The binder covers one face of a β-sheet, and the loops around it, on large ribosomal subunit protein uL18c from Ochrophyta. This surface mixes aromatic and aliphatic side chains with polar and charged ones.

Target sequence: MMGKREKKRIKGDGRKPRLAVFRSNKHIYAQVIDDSDSTTITSCSTLEIEVKAKCEKTSNKVASKIVGEIIGTRLLEQDIKEIVFDRGQKSYHGRIKELAEGARLVGLNF

Starting design, a helical minibinder of 71 residues: MEELRKKFIELFKKEPIAQEIIKELSDSEFKDFVRWQLREIYKHKADPAKGSKERIEFEEGFIKLAKELLQ

Computed backbone of the complex, before any changes:
């Protein structure tokens, strides 16, 4: 097995937390993690009323961008302007990319 | 599978967004979600002195249920 513990893992902290994303066929779920104490600072998904109010379909790139905008806004409200984007083992494209672009649009740096 | 899914939902009692996702996922996607969360937990297990008692209990309960689900 490769020695992953010796390589730098994607990590965040309270000042620059980590945005991690889970994607299903119909939905996307994002959580923002302070890795220093394993707390979830905030989260957002396509199941939220705030997301549904801005789009009719939840399985597409538009809904994913809106999730990014909302989670970015929630972070900015907590005076968090920088994050580490963690796509995990997923490719940076499609709904994952659109979520990241939405977060950048509202002013997050990563 | 339904009993385990209910136990995971109870574990996420403070995170209604996660509860909603768990309810909506297919069995295959639910296992993927559990694997994804497990990776998050193991990233932090190197320093168990961090995090609240509640967070530690969540992580331990999650790992136990995940072993049952994923065999």
């Amino acid at each position: 097995m490769m020695g992953k513990r010796e390589k730098k893992r994607i990590k965040g902290d309270g000042r620059k937390p980590r945005l991690a994303v889970f994607r299903s066929n119909k939905h996307i779920y994002a959580q923002v993690i302070d890795d220093s104490d394993s707390t979830t600072i905030t989260s957002c998904s396509t199941l939220e009323i705030e997301v549904k109010a801005k789009c009719e379909k939840t399985s597409n790139k538009v809904a994913s961008k809106i999730v990014g905008e909302i989670i970015g806004t929630r972070l900015l409200e907590q005076d968090i302007k920088e994050i580490v984007f963690d796509r995990g083992q997923k490719s940076y494209h499609g709904r994952i990319k659109e979520l990241a672009e939405g977060a950048r649009l509202v002013g997050l740096n990563f | 599978m339904e009993e385990l899914r209910k136990k995971f939902i109870e574990l996420f009692k403070k995170e209604p967004i996660a509860q909603e996702i768990i309810k909506e996922l297919s069995d295959s996607e639910f296992k993927d979600f559990v694997r994804w969360q497990l990776r998050e937990i193991y990233k932090h297990k190197a320093d168990p002195a961090k995090g609240s008692k509640e967070r530690i209990e969540f992580e331990e309960g999650f790992i136990k249920l995940a072993k049952e689900l994923l065999q």

All structures and binding outcomes here are computed predictions, and none comes from an experiment. Each variant is made from, and compared with, the best design so far, called the reference. At first this is the starting design.

## Variant 1: E40W

Problem: Binder Glu40, in helix 3, forms a salt bridge with target Arg18 and lies near the like charge of target Asp86. Suppose E40W were present. Would predicted binding be poorer?

Solution: No, about as good as before, so the reference stays. Trp40 rests against target Ile33 and Ser38, while binder Lys43 loses its salt bridge to target Asp86. New packing may offset the lost charge pairs.

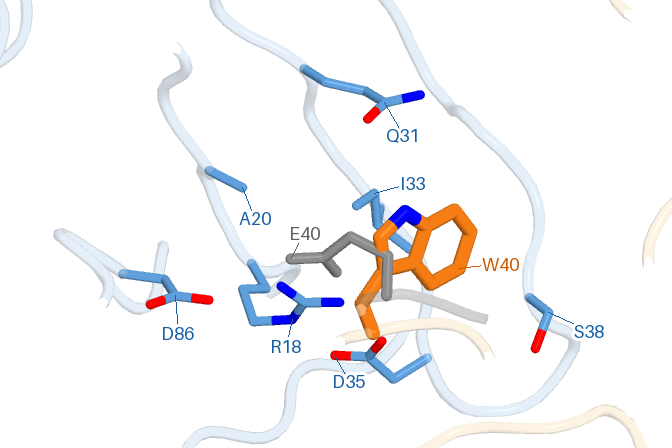
E40W, with the old side chain gray, the new one orange, and target residues including Arg18, Ile33, Ser38 and Asp86 blue. Only one of the repeated predictions is pictured each time, with dashes for its possible hydrogen bonds; the text follows the consensus of the predictions, so the two can differ.

## Variant 2: H44A

Problem: Binder His44, in a loop, hydrogen-bonds to target Asp35 and Ser38. Would H44A disrupt binding?

Solution: No, predicted binding looks undisturbed, and the reference stands. Ala44 only grazes target Asp35, suggesting that the histidine's hydrogen bonds bring little net benefit.

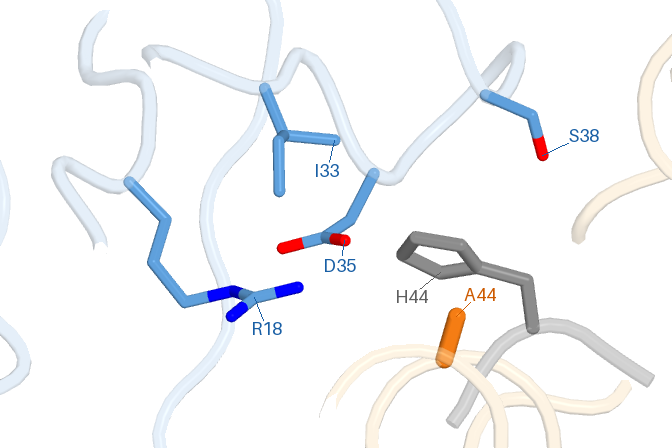
H44A beside target Asp35 and Ser38.

## Variant 3: E29L

Problem: Binder Glu29, in helix 3, touches target Ser24 and hydrogen-bonds to the backbone and side chain of target Asn25. Can you tell whether E29L affects binding?

Solution: It seems to: predicted binding weakens, and the substitution is dropped. The variant cannot be placed reliably on the target. Leucine's side chain cannot form hydrogen bonds, so an anchor to this polar loop is probably lost.

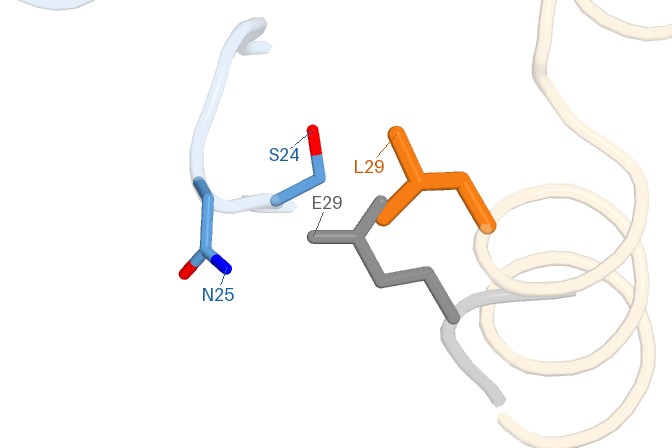
E29L beside target Ser24 and Asn25.

## Variant 4: F33K

Problem: Binder Phe33, in helix 3, lies against target Phe22 and Tyr29. Would swapping the reference for the F33K variant improve our binder?

Solution: No, it is a predicted setback and is set aside. No dependable bound arrangement emerges. Lysine likely pays a price for shedding water to sit against these aromatic rings.

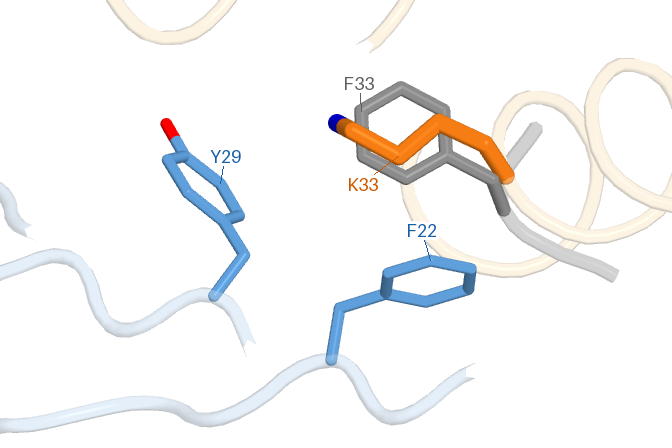
F33K beside target Phe22 and Tyr29.

## Variant 5: D32Q/H44R

Problem: Binder Asp32, in helix 3, touches target Phe22, and binder His44 hydrogen-bonds to target Asp35 and Ser38. Could you help me check whether D32Q/H44R binds better than the reference?

Solution: They are predicted to be on par, and neither substitution is kept. Gln32 still meets target Phe22. Arg44 trades the hydrogen bonds for packing against target Ile33 and Ser38, near the like charge of target Arg18. Gains and losses may cancel.

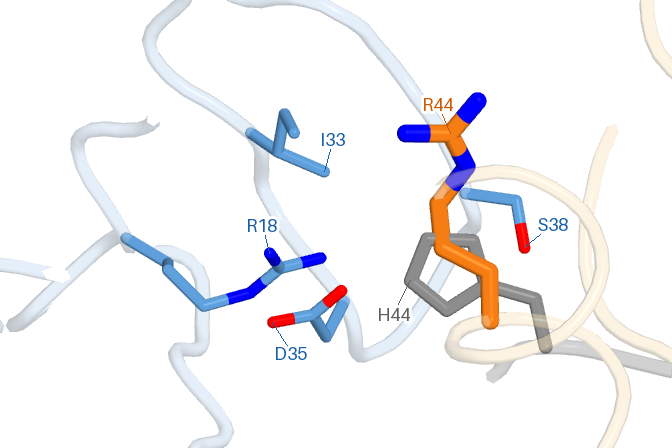
H44R among target Arg18, Ile33, Asp35 and Ser38.

## Variant 6: W36H/R55Y

Problem: Binder Trp36, in helix 3, covers target Ala20, Val21, Phe22, Tyr29 and Gln31 and hydrogen-bonds to the Val21 backbone. Binder Arg55, in helix 4, hydrogen-bonds to the backbone of target Ser38. Suppose W36H/R55Y were present. Would the binder be poorer?

Solution: Yes, it is predicted to be poorer, so the reference stays. Its placement is uncertain. Histidine probably covers less of the sheet, but the effects of the two substitutions cannot be separated.

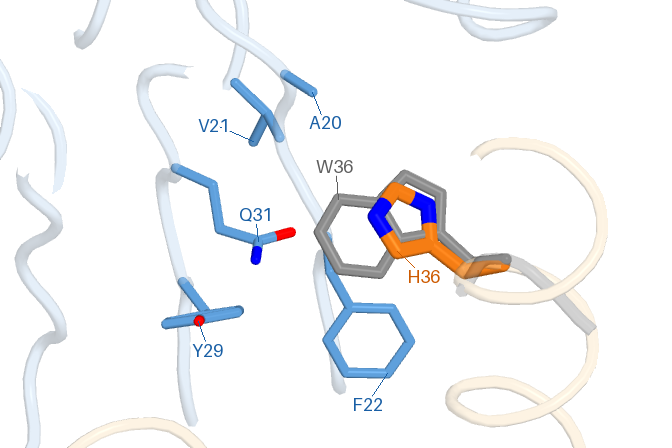
W36H facing target Val21, Phe22 and Tyr29.

## Variant 7: A18F/L25I

Problem: Binder Ala18, in helix 2, just brushes target Tyr29, and binder Leu25, in a loop, leans on target Phe22. Would A18F/L25I disrupt binding?

Solution: Yes, predicted binding is disrupted, and both are dropped. The new contacts cannot be read with confidence. Phenylalanine might crowd target Tyr29, or isoleucine might fit the loop poorly, but neither is tested alone.

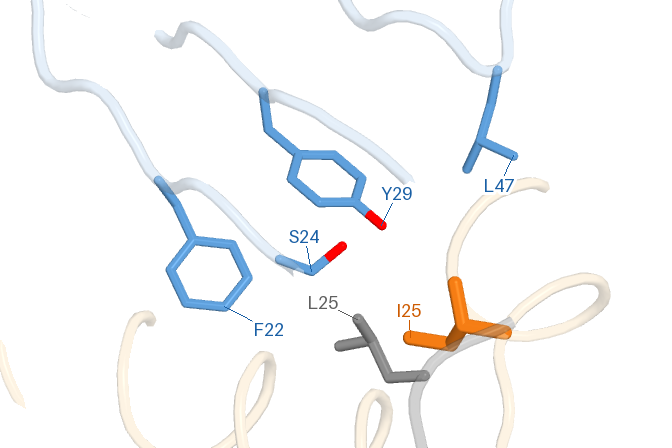
L25I with target Phe22, Ser24, Tyr29 and Leu47.

## Variant 8: G51K

Problem: Binder Gly51, in a loop, makes glancing contact with target Asp37. Can you tell whether G51K affects binding?

Solution: It seems to: predicted binding improves, and this variant becomes the reference. Lys51 only skims target Asp37 and Ser38, and binder His44 loses its hydrogen bond to that serine. Attraction to the aspartate is plausible, but the contacts do not explain the gain.

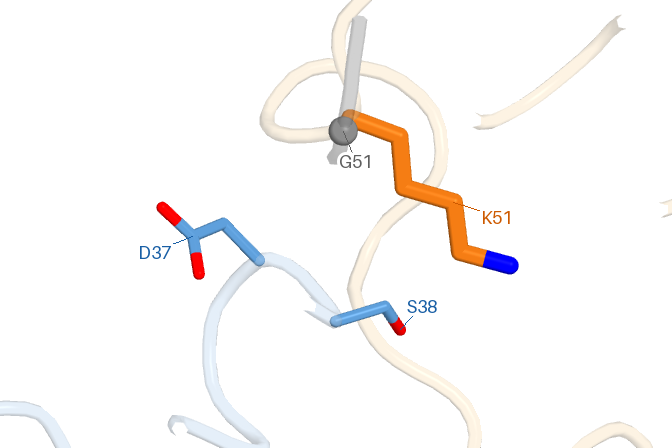
G51K near target Asp37 and Ser38.

## Variant 9: W36V/K43R

Problem: Binder Trp36 spans the sheet around target Phe22 and Tyr29, while binder Lys43, also in helix 3, has no consistent partner in this reference. Would switching to W36V/K43R be an improvement?

Solution: No, a computed setback, so the reference holds. Val36 scarcely reaches target Phe22, which binder Asp32 also stops touching. Arg43 forms a salt bridge with target Asp86 and hydrogen-bonds to the backbone of target Ile10, but lies against positively charged target Arg18. The lost packing probably outweighs any gain.

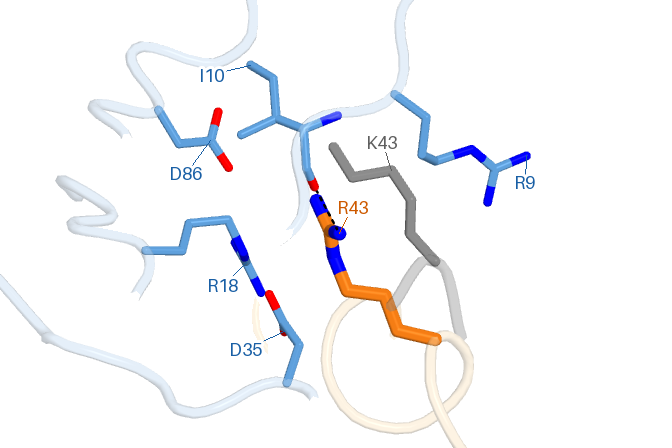
K43R with target Ile10, Arg18 and Asp86.

## Variant 10: F33L

Problem: Binder Phe33 contacts target Phe22 and Tyr29. I would be grateful for a second opinion: is the F33L version a better binder than the reference?

Solution: No, they are on par in the prediction, and Phe33 stays. Leu33 keeps contact with target Phe22 but not Tyr29. Set beside the lysine result, this suggests that hydrophobic character matters more here than an aromatic ring.

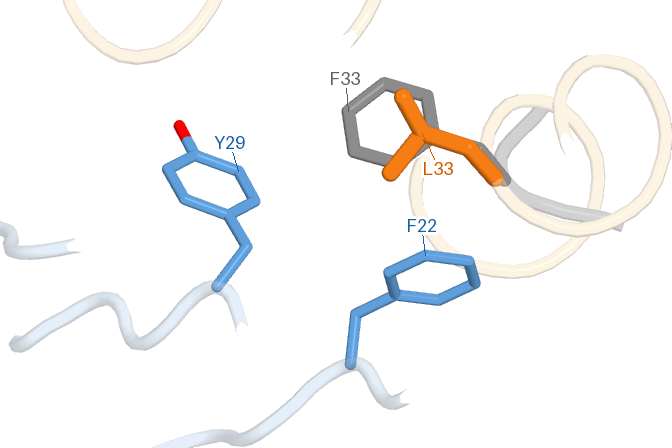
F33L beside target Phe22 and Tyr29.

## Variant 11: F33L/W36L

Problem: Binder Phe33 and Trp36 both rest on target Phe22 and Tyr29, with the tryptophan extending to target Ala20, Val21 and Gln31. Suppose F33L/W36L were present. Would binding be poorer?

Solution: Yes, it is predicted to be far poorer, and the pair is discarded. No trustworthy complex emerges. Since F33L alone is tolerated, losing Trp36 is the likely cause, perhaps aggravated by shrinking its neighbour.

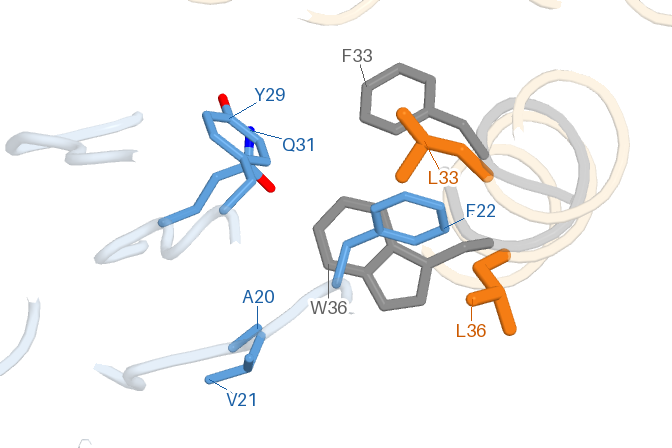
F33L/W36L laid onto the earlier design's pose, with target Ala20, Val21, Phe22, Tyr29 and Gln31.

## Variant 12: W36M

Problem: Binder Trp36 lies across target Ala20, Val21, Phe22, Tyr29 and Gln31. Would W36M disrupt binding?

Solution: Yes, modelled binding suffers, and Trp36 stays. Met36 reaches only target Val21 and Phe22, and binder Asp32 loses contact with the latter. A flexible hydrophobic chain apparently cannot replace the broad, flat indole ring.

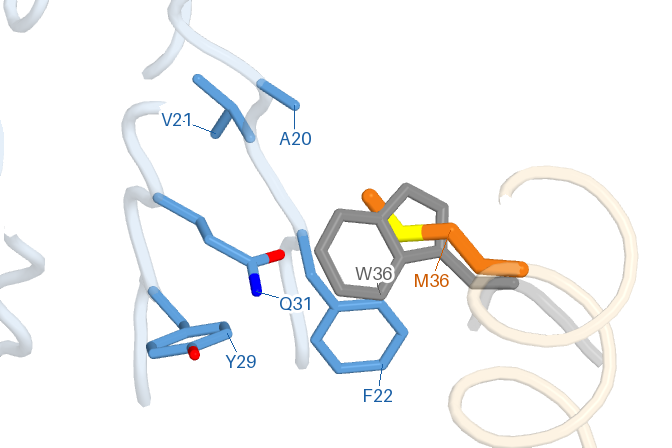
W36M facing target Val21, Phe22 and Tyr29.

## Variant 13: I17N

Problem: Binder Ile17, in helix 2, sits against target Tyr29, Cys44, Ser45 and Glu48. Can you tell whether I17N affects binding?

Solution: It seems to: computed binding improves, and I17N joins G51K in the reference. Asn17 still touches target Tyr29 and adds hydrogen bonds to target Ser43 and Glu48. An amide probably suits this partly polar patch by satisfying groups that isoleucine can only cover.

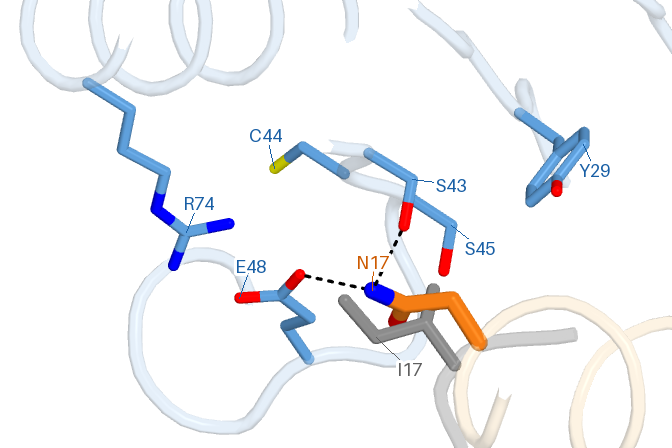
I17N with target Tyr29, Ser43 and Glu48.

## Variant 14: E40Q/H44S

Problem: Binder Glu40 pairs with target Arg18 near target Asp86, and binder His44 now simply rests on target Asp35. Would swapping the reference for E40Q/H44S improve binding?

Solution: Yes, a predicted improvement, and both are carried forward. Gln40 hydrogen-bonds to target Arg18 and touches target Ile33. Ser44 hydrogen-bonds to target Asp35, and binder Trp36 regains its bond to the backbone of target Val21. Keeping polar contacts while easing repulsion from target Asp86 may help, though neither substitution can be credited alone.

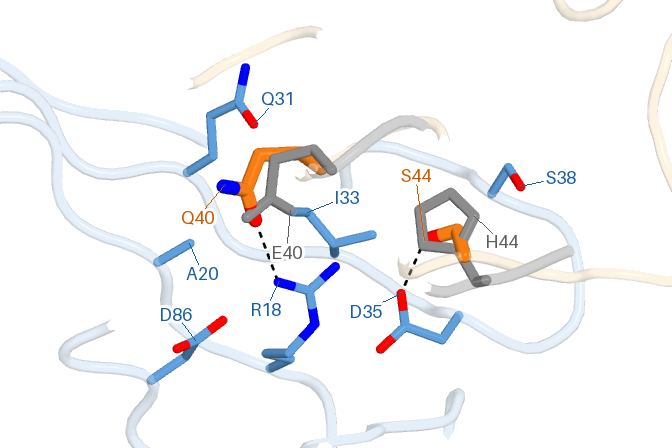
E40Q/H44S among target Arg18, Ile33, Asp35, Ser38 and Asp86.

## Variant 15: L25V

Problem: Binder Leu25 leans on target Phe22. Could you check for me whether the L25V version binds better than the reference?

Solution: They are expected to be on par, so Leu25 stays. Val25 only brushes target Ser24, but binder Ile21 now meets target Phe22 and binder Asn17 gains hydrogen bonds to target Ser45, which may compensate.

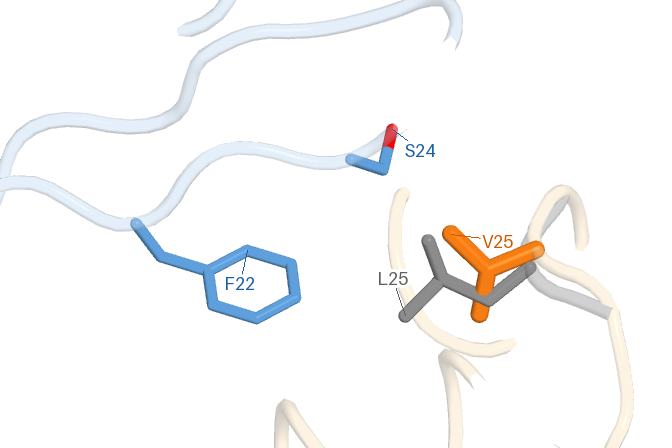
L25V near target Phe22 and Ser24.

## Variant 16: Q37N

Problem: Binder Gln37, in helix 3, hydrogen-bonds to target Gln31. Suppose Q37N were present. Would the binder be poorer?

Solution: No, it is predicted to be about as good, and the reference is unchanged. The shorter Asn37 finds no lasting partner, while binder Asn17 gains a hydrogen bond to target Ser45. The bond to Gln31 appears dispensable.

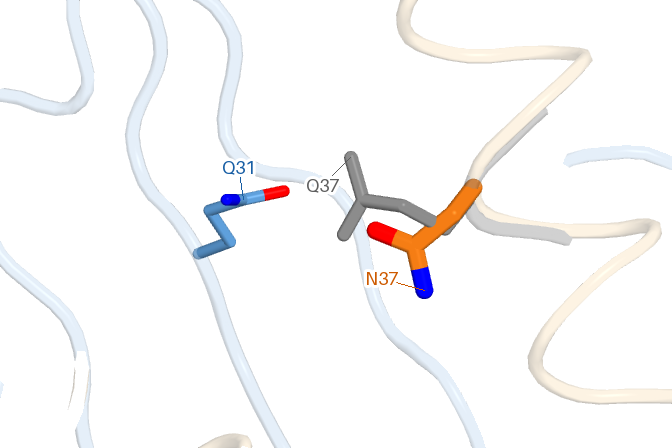
Q37N near target Gln31.

## What the predictions favor

The best design of the series is variant 14, carrying I17N/E40Q/H44S/G51K. It is predicted to bind far better than the start, and its interface is modelled with confidence.

Final sequence: MEELRKKFIELFKKEPNAQEIIKELSDSEFKDFVRWQLRQIYKSKADPAKKSKERIEFEEGFIKLAKELLQ

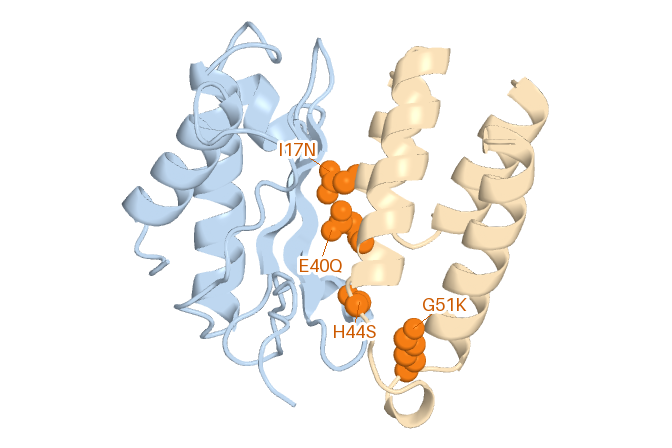
The whole final complex, with the target pale blue, the binder pale orange, and side chains that differ from the start as orange spheres.

The predictions favor a hydrophobic centre over target Phe22 and Tyr29, built from tryptophan at binder position 36 and phenylalanine or leucine at 33. Nearby, they favor binder Glu29, which hydrogen-bonds to target Asn25.

Around this centre they favor neutral polar side chains: binder Asn17 facing target Ser43 and Glu48, and binder Gln40 and Ser44, taken together, facing target Arg18 and Asp35. Lysine is preferred to glycine at binder position 51, for reasons that remain unclear. The binder tolerates valine at 25, glutamine at 32, asparagine at 37 and varied side chains at 40 and 44.

The predictions argue against shrinking binder Trp36, putting lysine at 33, replacing Glu29 with leucine, or combining A18F with L25I.